# Design review: a nanobody against a YqaJ domain protein

The target is the YqaJ viral recombinase domain-containing protein from Phoxinus phoxinus.

Target sequence: MESRGHTVEKRGLVVHPDHPWLGASPDWILDPAQLLEIKCPFKRSMSLAEFLGRPNGDIKSLGDGQYLICPKGKDGYYLQTQLTMMCLGLQSCKLVIWTPSEDIELEIPFDKHYTDDQVQHL

Starting nanobody, numbered sequentially: QVQLVESGGGLVQAGGSLRLSCAASGRTSSIFRIGWFRQAQGKEREFVATIFVRIGIPYYTNSVKGRFTISRDDATNTVYLQMNSLKPEDTAIYYCAALVLSKYTNGTKEESYNYWGQGTQVTVSS

Predicted complex (target, then binder):
Amino acid sequence: MESRGHTVEKRGLVVHPDHPWLGASPDWILDPAQLLEIKCPFKRSMSLAEFLGRPNGDIKSLGDGQYLICPKGKDGYYLQTQLTMMCLGLQSCKLVIWTPSEDIELEIPFDKHYTDDQVQHL
Amino acid sequence: QVQLVESGGGLVQAGGSLRLSCAASGRTSSIFRIGWFRQAQGKEREFVATIFVRIGIPYYTNSVKGRFTISRDDATNTVYLQMNSLKPEDTAIYYCAALVLSKYTNGTKEESYNYWGQGTQVTVSS
């Protein structure tokens, strides 16, 4: 469904590539109309194992190639993706964590209860 | 639904240089990594280099660091492997491969790559 000739600007959703500790891509894969967020722990030359092993990190391994995102982790990925989906009216986000050699992907559905709660406390 | 075509192989003397090209076509928007692998006669195929295409960050096997450079050209959907200071040990068939992301991928492992080119021969003579 994505049109390359689309004039929609995506800069408000993207942390600039010049900030390597917080990486996001302006390119959208909107098939099937889904937010794409790409994050890189690049600044610390960190392996995926080191990234997943950080205390209070957002992303945890469940084993067997499955991962979950912790809403209260220190990285803020859940809050960021949820608010972005709310602003755009999207129902899911594909979150990609990449390193120089290894990558993982998580599917994050929009969490209305969480976002309603966050907006209430602003 | 992705096709990859390598070019640029050939015969070169030790110390020389070659640049390999990997041209991608088809549904290329789904590609997250392009990798180069090589297979010497009688040996298993081994990892050489990979690049995360949207950001352009490369990763190399130790034996080619400082001599090989992987890069990409967004305008032409082409990834290059510049090979400098070539040694007879670099003689192999070189393959490019494309990785479409899944829940976990390791860009150094051939089993993570979904699409493969036909290969191009590089021969380094002493």
């Amino acid at each position: 469904m994505e049109s390359r000739g689309h004039t929609v600007e995506k800069r408000g959703l993207v942390v600039h590539p010049d900030h390597p500790w917080l990486g996001a891509s302006p390119d959208w894969i909107l098939d099937p109309a889904q937010l794409l967020e790409i994050k890189c722990p690049f600044k610390r030359s960190m392996s995926l194992a080191e990234f997943l092993g950080r205390p209070n990190g957002d992303i945890k391994s469940l084993g067997d190639g499955q991962y979950l995102i912790c809403p209260k982790g220190k990285d803020g990925y859940y809050l960021q993706t949820q608010l972005t989906m709310m602003c755009l009216g999207l129902q899911s986000c594909k979150l990609v964590i990449w390193t120089p050699s290894e990558d993982i992907e998580l599917e994050i559905p929009f969490d209305k209860h969480y976002t309603d709660d966050q907006v209430q406390h602003l | 639904q992705v096709q990859l075509v390598e070019s640029g192989g050939g015969l070169v003397q030790a110390g020389g240089s070659l640049r390999l090209s990997c041209a991608a076509s088809g549904r290329t928007s789904s590609i997250f990594r392009i990798g180069w692998f090589r297979q010497a006669q009688g040996k298993e195929r081994e990892f050489v280099a990979t690049i995360f295409v949207r950001i352009g960050i490369p990763y190399y096997t130790n034996s080619v660091k400082g001599r090989f450079t992987i890069s990409r050209d967004d305008a032409t959907n082409t990834v290059y492997l510049q090979m400098n200071s070539l040694k007879p040990e670099d003689t192999a068939i070189y393959y490019c491969a494309a990785l479409v992301l899944s829940k976990y991928t390791n860009g150094t492992k051939e089993e993570s790559y979904n699409y493969w080119g036909q290969g191009t021969q590089v021969t380094v003579s002493s």

Every structure and binding effect described here is computed, not measured.

## CDR2 and CDR3 contacts

R54Y with T105S makes predicted binding stronger than in the starting design. In the binder's CDR2, Arg54 only grazes target Ile38, whereas Tyr54 lies against target Trp28, Leu36 and Ile38, and neighbouring binder Ile55 now reaches Ile38 too. In CDR3, Ser105 keeps the backbone hydrogen bond to target Asp103 but loses threonine's additional bond to that residue. An aromatic ring plausibly suits these nonpolar strand residues better than a charged arginine, although the trial does not separate the mutations. Both are carried forward into the parent, the best design so far.

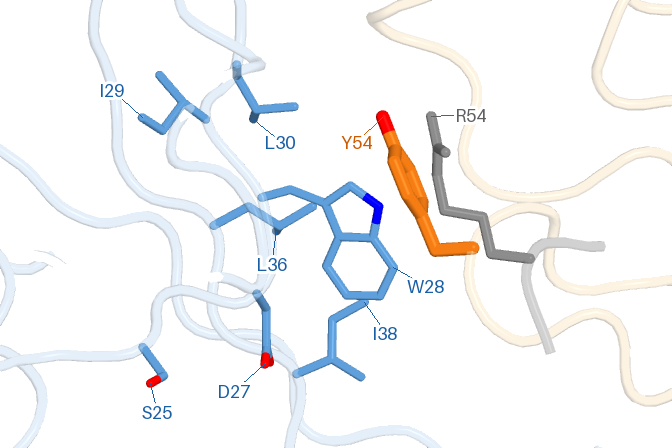
R54Y beside target Trp28, Leu36 and Ile38, with the old side chain gray, the new one orange and target residues blue. Each close-up shows one of several predicted models, with close polar atoms joined by dashes; the text follows the consensus of the predictions, so the two can differ.

According to the prediction, Y59F with Y104K makes the binder far worse at holding the target. In the parent, binder Tyr59 rests on target Pro100 and Ser101, while binder Tyr104 contacts target Leu48, Tyr67 and Ile104 and hydrogen-bonds to Glu102. The variant cannot be placed reliably, so its contacts are unknown. Replacing a broad ring with lysine is a more drastic change than removing a hydroxyl, but either could be responsible. Neither is kept.

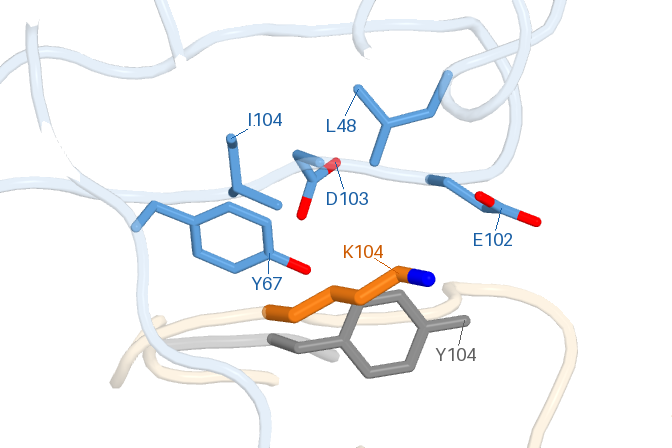
Y104K among target Leu48, Tyr67, Glu102 and Ile104.

## The target loop around Pro100

The T50I form of the binder is predicted to grip the target far less tightly than the parent. Thr50 in CDR2 makes only glancing contact with target Pro100, and the isoleucine variant has no dependable bound structure. So small a contact does not explain so large a loss. The bulkier side chain may disturb nearby binder residues that meet the loop. Thr50 stays.

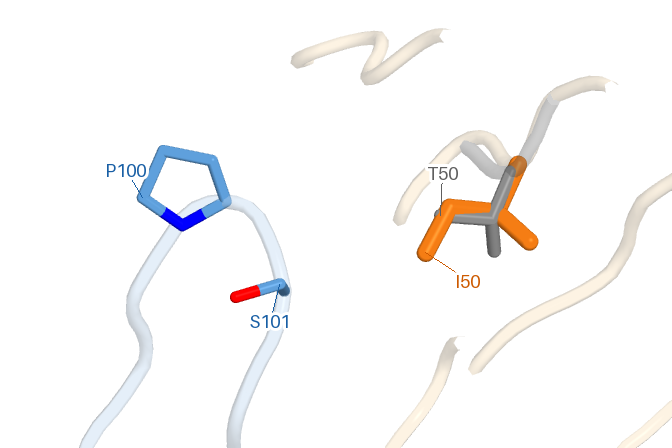
T50I, laid onto the parent's pose, near target Pro100 and Ser101.

The mutation R33L greatly weakens predicted affinity for the target. Arg33 in CDR1 hydrogen-bonds to the backbone of target Thr99 and Pro100, leans on Ser101 and forms a salt bridge with Asp103. With leucine, no convincing complex emerges. Leucine's side chain has neither a charge nor hydrogen-bond donors, so the likely cause is the loss of a polar anchor on this loop. The parent keeps Arg33.

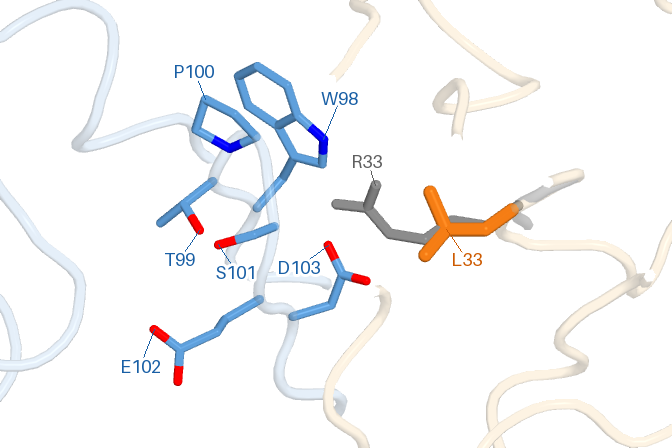
R33L, superimposed on the parent's pose, with target Thr99, Pro100, Ser101 and Asp103.

## The Trp28 patch and the strand edge

With Y54T, the computed outcome for binding is a decline. Binder Thr54 still touches target Trp28 and Ile38, but it does not reach Leu36 as tyrosine does, and binder Ile55 loses contact with target Ile38. A short, partly polar side chain probably covers too little of this hydrophobic patch. Tyr54 is retained.

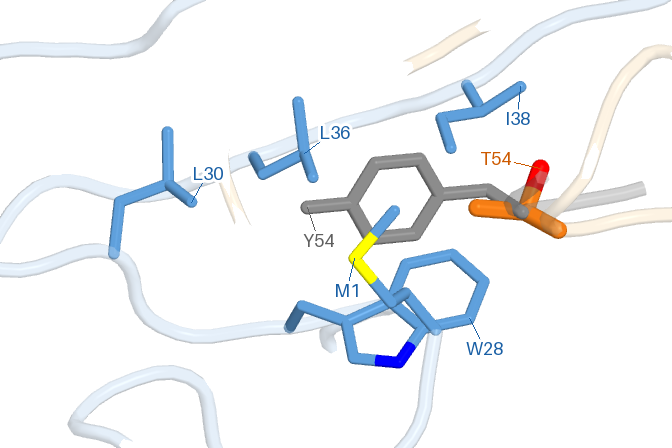
Y54T facing target Trp28, Leu30, Leu36 and Ile38.

Consider S105D with T108R. Relative to the parent, predicted affinity is sharply lowered. In CDR3, Ser105 pairs its backbone with that of target Asp103, and Thr108 just brushes target Ser101. The variant's position on the target is uncertain. Aspartate at 105 would bring a negative charge toward target Glu102 and Asp103, and arginine at 108 would add bulk near the loop, but their effects cannot be told apart. Both are dropped.

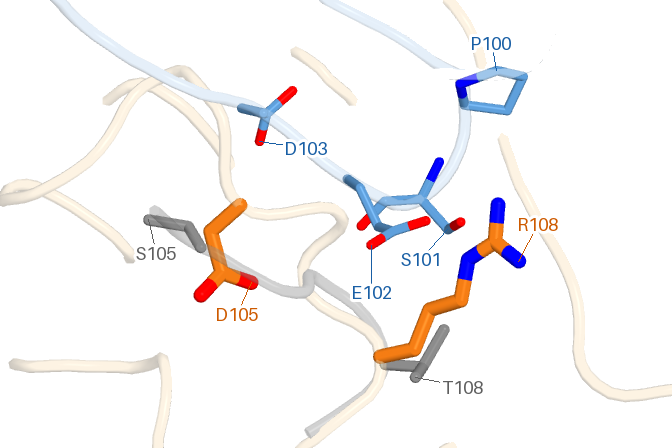
S105D and T108R, laid onto the parent's pose, beside target Ser101, Glu102 and Asp103.

F32M with G107Y makes modelled binding much weaker. In the parent, CDR1 Phe32 sits against target Leu36, and CDR3 Gly107 shares a backbone hydrogen bond with target Ser101. No trustworthy arrangement is found for the variant. Glycine allows close approach and backbone angles that tyrosine may not tolerate, though losing the ring at 32 could also matter. The parent is unchanged.

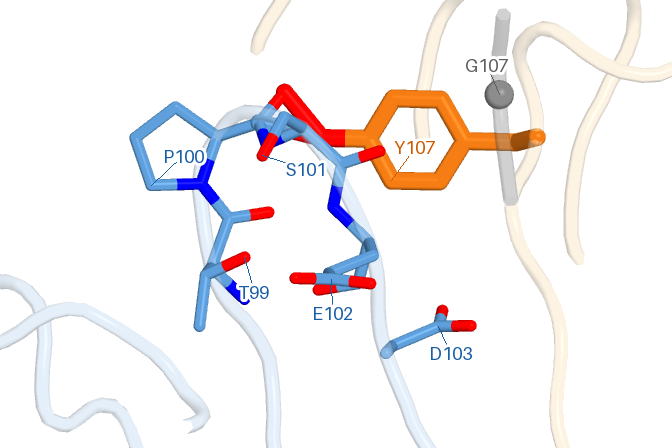
G107Y next to target Pro100, Ser101 and Glu102.

According to the prediction, Y54L with S102D makes the binder about as good as the parent at holding the target. Binder Leu54 keeps contact with target Trp28 and Ile38 but not Leu36. Binder Phe32 also parts from target Leu36, and binder Ile55 from target Ile38. In CDR3, Asp102 puts a like charge close to target Glu105, which Ser102 scarcely meets, while binder Ser105 gains a hydrogen bond to target Asp103.

Leucine touches the same target residues as threonine does at 54, so those contacts alone do not explain the different outcomes. Its larger nonpolar surface, or the added hydrogen bond, may compensate. The pair is not carried forward.

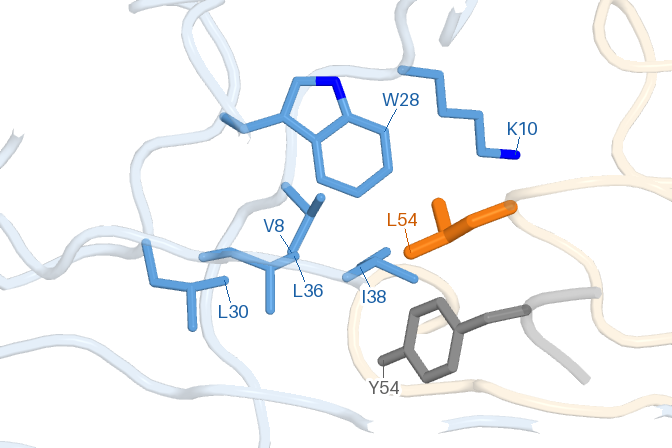
Y54L against target Trp28, Leu30, Leu36 and Ile38.

The S102K form of the binder is expected to grip the target far less tightly. Binder Ser102 lies just within reach of target Glu105, so lysine might seem to offer a salt bridge, yet the variant settles into no reliable binding position. The contacts do not explain this. Since aspartate is tolerated alongside Y54L, side-chain size or the shape of CDR3 may matter more here than charge. Ser102 remains.

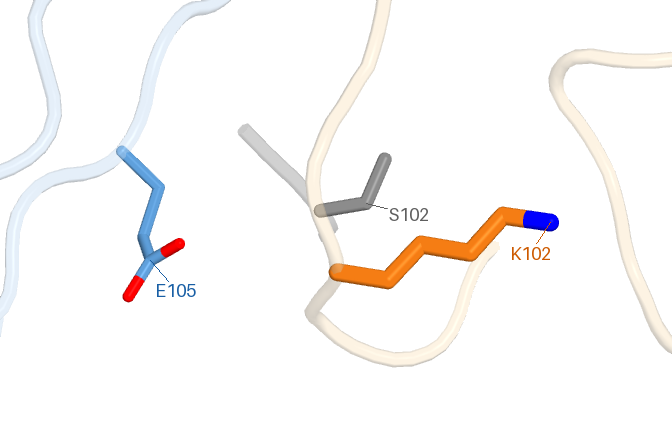
S102K, superimposed on the parent's pose, near target Glu105.

## The hydrophobic face from Leu36 to Pro100

The combination of F32Y and Y54N greatly weakens predicted affinity. Binder Phe32 and Tyr54 both meet target Leu36 in the parent, and Tyr54 also covers target Trp28 and Ile38. The new complex is too uncertain to read contacts from. Both mutations bring more polar side chains to a nonpolar surface. A cost from asparagine would agree with the threonine result at 54, but the added hydroxyl at 32 may contribute. Neither is adopted.

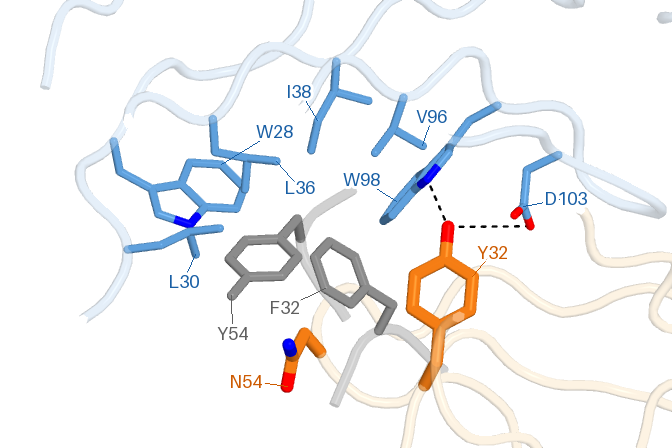
F32Y and Y54N with target Trp28, Leu36, Ile38 and Trp98.

The next mutation is F52E, and the predicted outcome for binding is a decline. Phe52 in CDR2 spans target Ile38, Val96, Trp98 and Asp103, of which Glu52 retains only Trp98. Binder Phe32 shifts from target Leu36 to Trp98, and binder Ser105 gains a hydrogen bond to target Asp103, without making up the difference. A carboxylate is probably ill suited to a hydrophobic site bordered by an acidic residue. Phe52 stays.

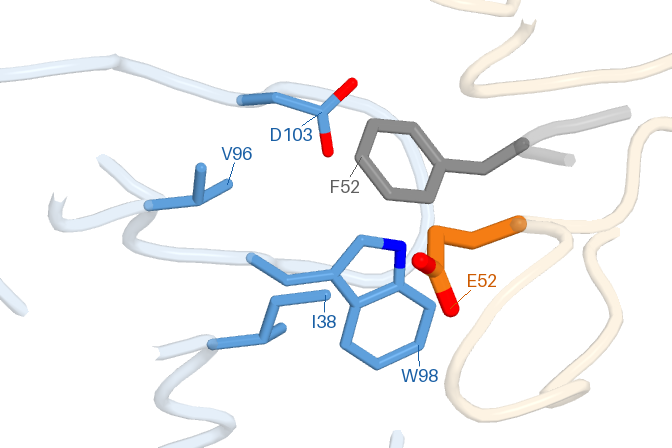
F52E among target Ile38, Val96, Trp98 and Asp103.

Consider Y59L. Relative to the parent, computed affinity is raised. Leucine at this CDR2 position rests on target Pro100 and Ser101, just as tyrosine does, so no new partner accounts for the gain. A compact aliphatic side chain may simply fit the proline ring better. Leu59 becomes part of the parent.

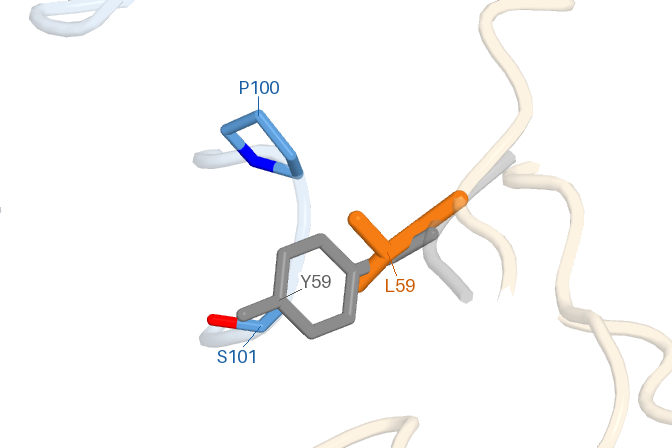
Y59L beside target Pro100 and Ser101.

I57Y makes predicted binding stronger. Ile57 in CDR2 contacts only target Trp98, whereas Tyr57 keeps that contact and extends to target Phe42 and Pro100. The larger ring appears to bridge these residues, whose aromatic and proline rings are good packing partners for tyrosine. The gain comes despite a lost contact between binder Ser29 and target His6. Tyr57 is carried forward.

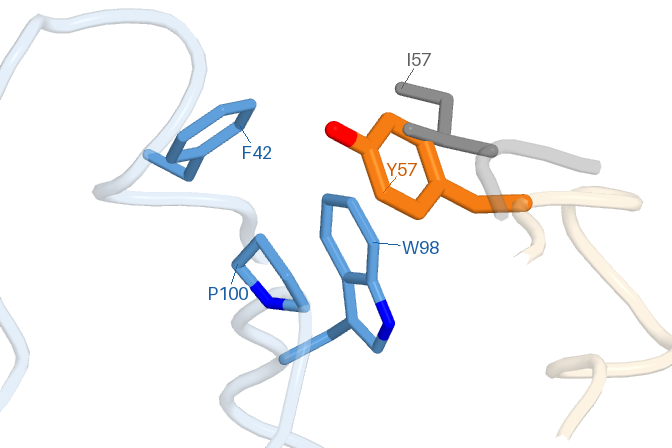
I57Y with target Phe42, Trp98 and Pro100.

## From Trp98 around the loop to Glu105

According to the prediction, L59R makes the binder far worse at holding the target. Binder Leu59 lies against target Pro100 and Ser101, and the arginine variant cannot be positioned with any certainty. Tyrosine and leucine both offer the proline an uncharged surface, while a long, charged side chain may be costly to bury there. The parent keeps Leu59.

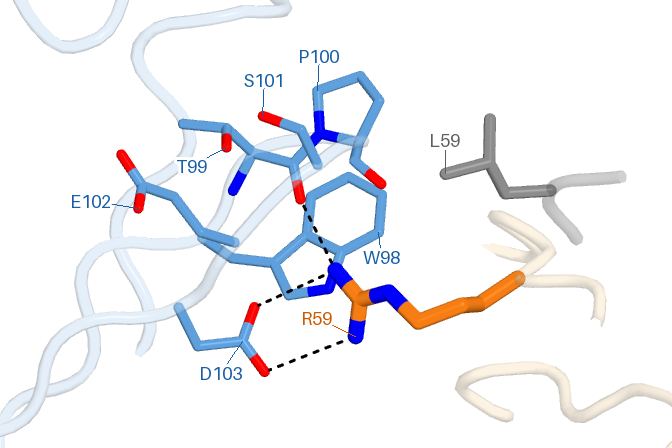
L59R near target Trp98, Pro100 and Ser101.

The form carrying R33N and I55M is modelled to grip the target much less tightly. In the parent, binder Arg33 ties the target's loop backbone to its Asp103, and binder Ile55 leans on target Trp98. The variant yields no credible bound arrangement. Asparagine can hydrogen-bond but lacks arginine's reach and charge, so the loss is consistent with R33L, although I55M is not tested alone. Both mutations are set aside.

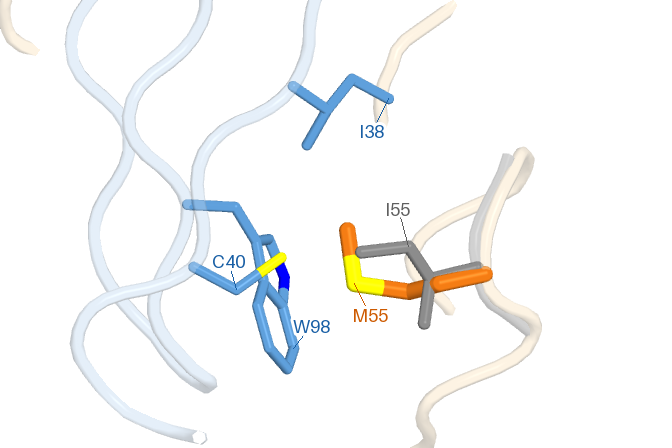
I55M, laid onto the parent's pose, near target Ile38, Cys40 and Trp98.

The mutation S102Y greatly weakens expected affinity. Binder Ser102 has only a marginal contact with target Glu105, and where tyrosine would sit is unresolved, so the contacts give no direct explanation. Together with the lysine and aspartate trials, this suggests that CDR3 accommodates a short side chain here more readily than a large one. Ser102 is retained.

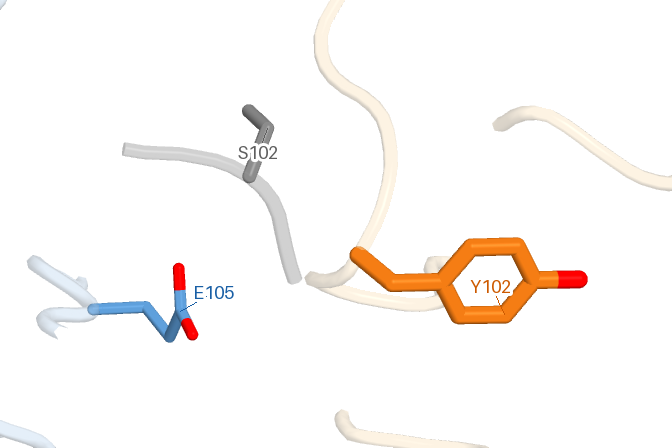
S102Y, superimposed on the parent's pose, beside target Glu105.

## The whole interface

The best design carries R54Y, I57Y, Y59L and T105S. It is predicted to bind far better than the starting nanobody, with moderate confidence in the modelled interface.

Final sequence: QVQLVESGGGLVQAGGSLRLSCAASGRTSSIFRIGWFRQAQGKEREFVATIFVYIGYPLYTNSVKGRFTISRDDATNTVYLQMNSLKPEDTAIYYCAALVLSKYSNGTKEESYNYWGQGTQVTVSS

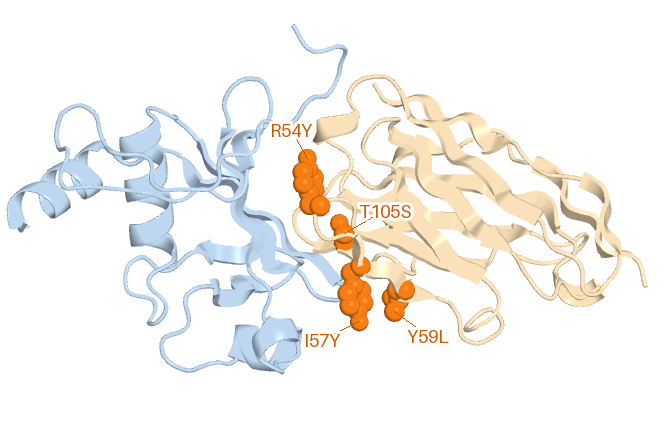
The whole final complex, with the target pale blue, the binder pale orange and the side chains changed by R54Y, I57Y, Y59L and T105S as orange spheres.

The predictions favor a binder that covers the target's hydrophobic face with aromatic and aliphatic side chains, mostly from CDR2. Binder Phe52 sits over target Ile38 and Trp98, and Tyr54 covers target Trp28, Leu30, Leu36 and Ile38. Leucine may also serve at 54, though it is tested only with S102D. Tyrosine at 57 joins target Phe42, Trp98 and Pro100, and leucine at 59 is preferred against the proline. Binder Phe32, Ile55 and Leu101 add further packing, but no trial isolates their contributions.

Along the target's loop and acidic strand, the predictions favor keeping the polar contacts. Binder Arg33 supplies hydrogen bonds to the loop and a salt bridge to target Asp103. The backbones of binder Lys103, Ser105 and Gly107 pair with target Glu105, Asp103 and Ser101 respectively, and binder Tyr104 hydrogen-bonds to target Glu102. Tyrosine at 104, a small neutral residue at 105 and glycine at 107 are the cautious choices, since the evidence for each comes from paired mutations.

The predictions argue against replacing Arg33, and against glutamate at 52, a small polar residue at 54 or arginine at 59. They also disfavor isoleucine at binder position 50 and lysine or tyrosine at 102, where a light contact with the target does not imply room for a larger side chain.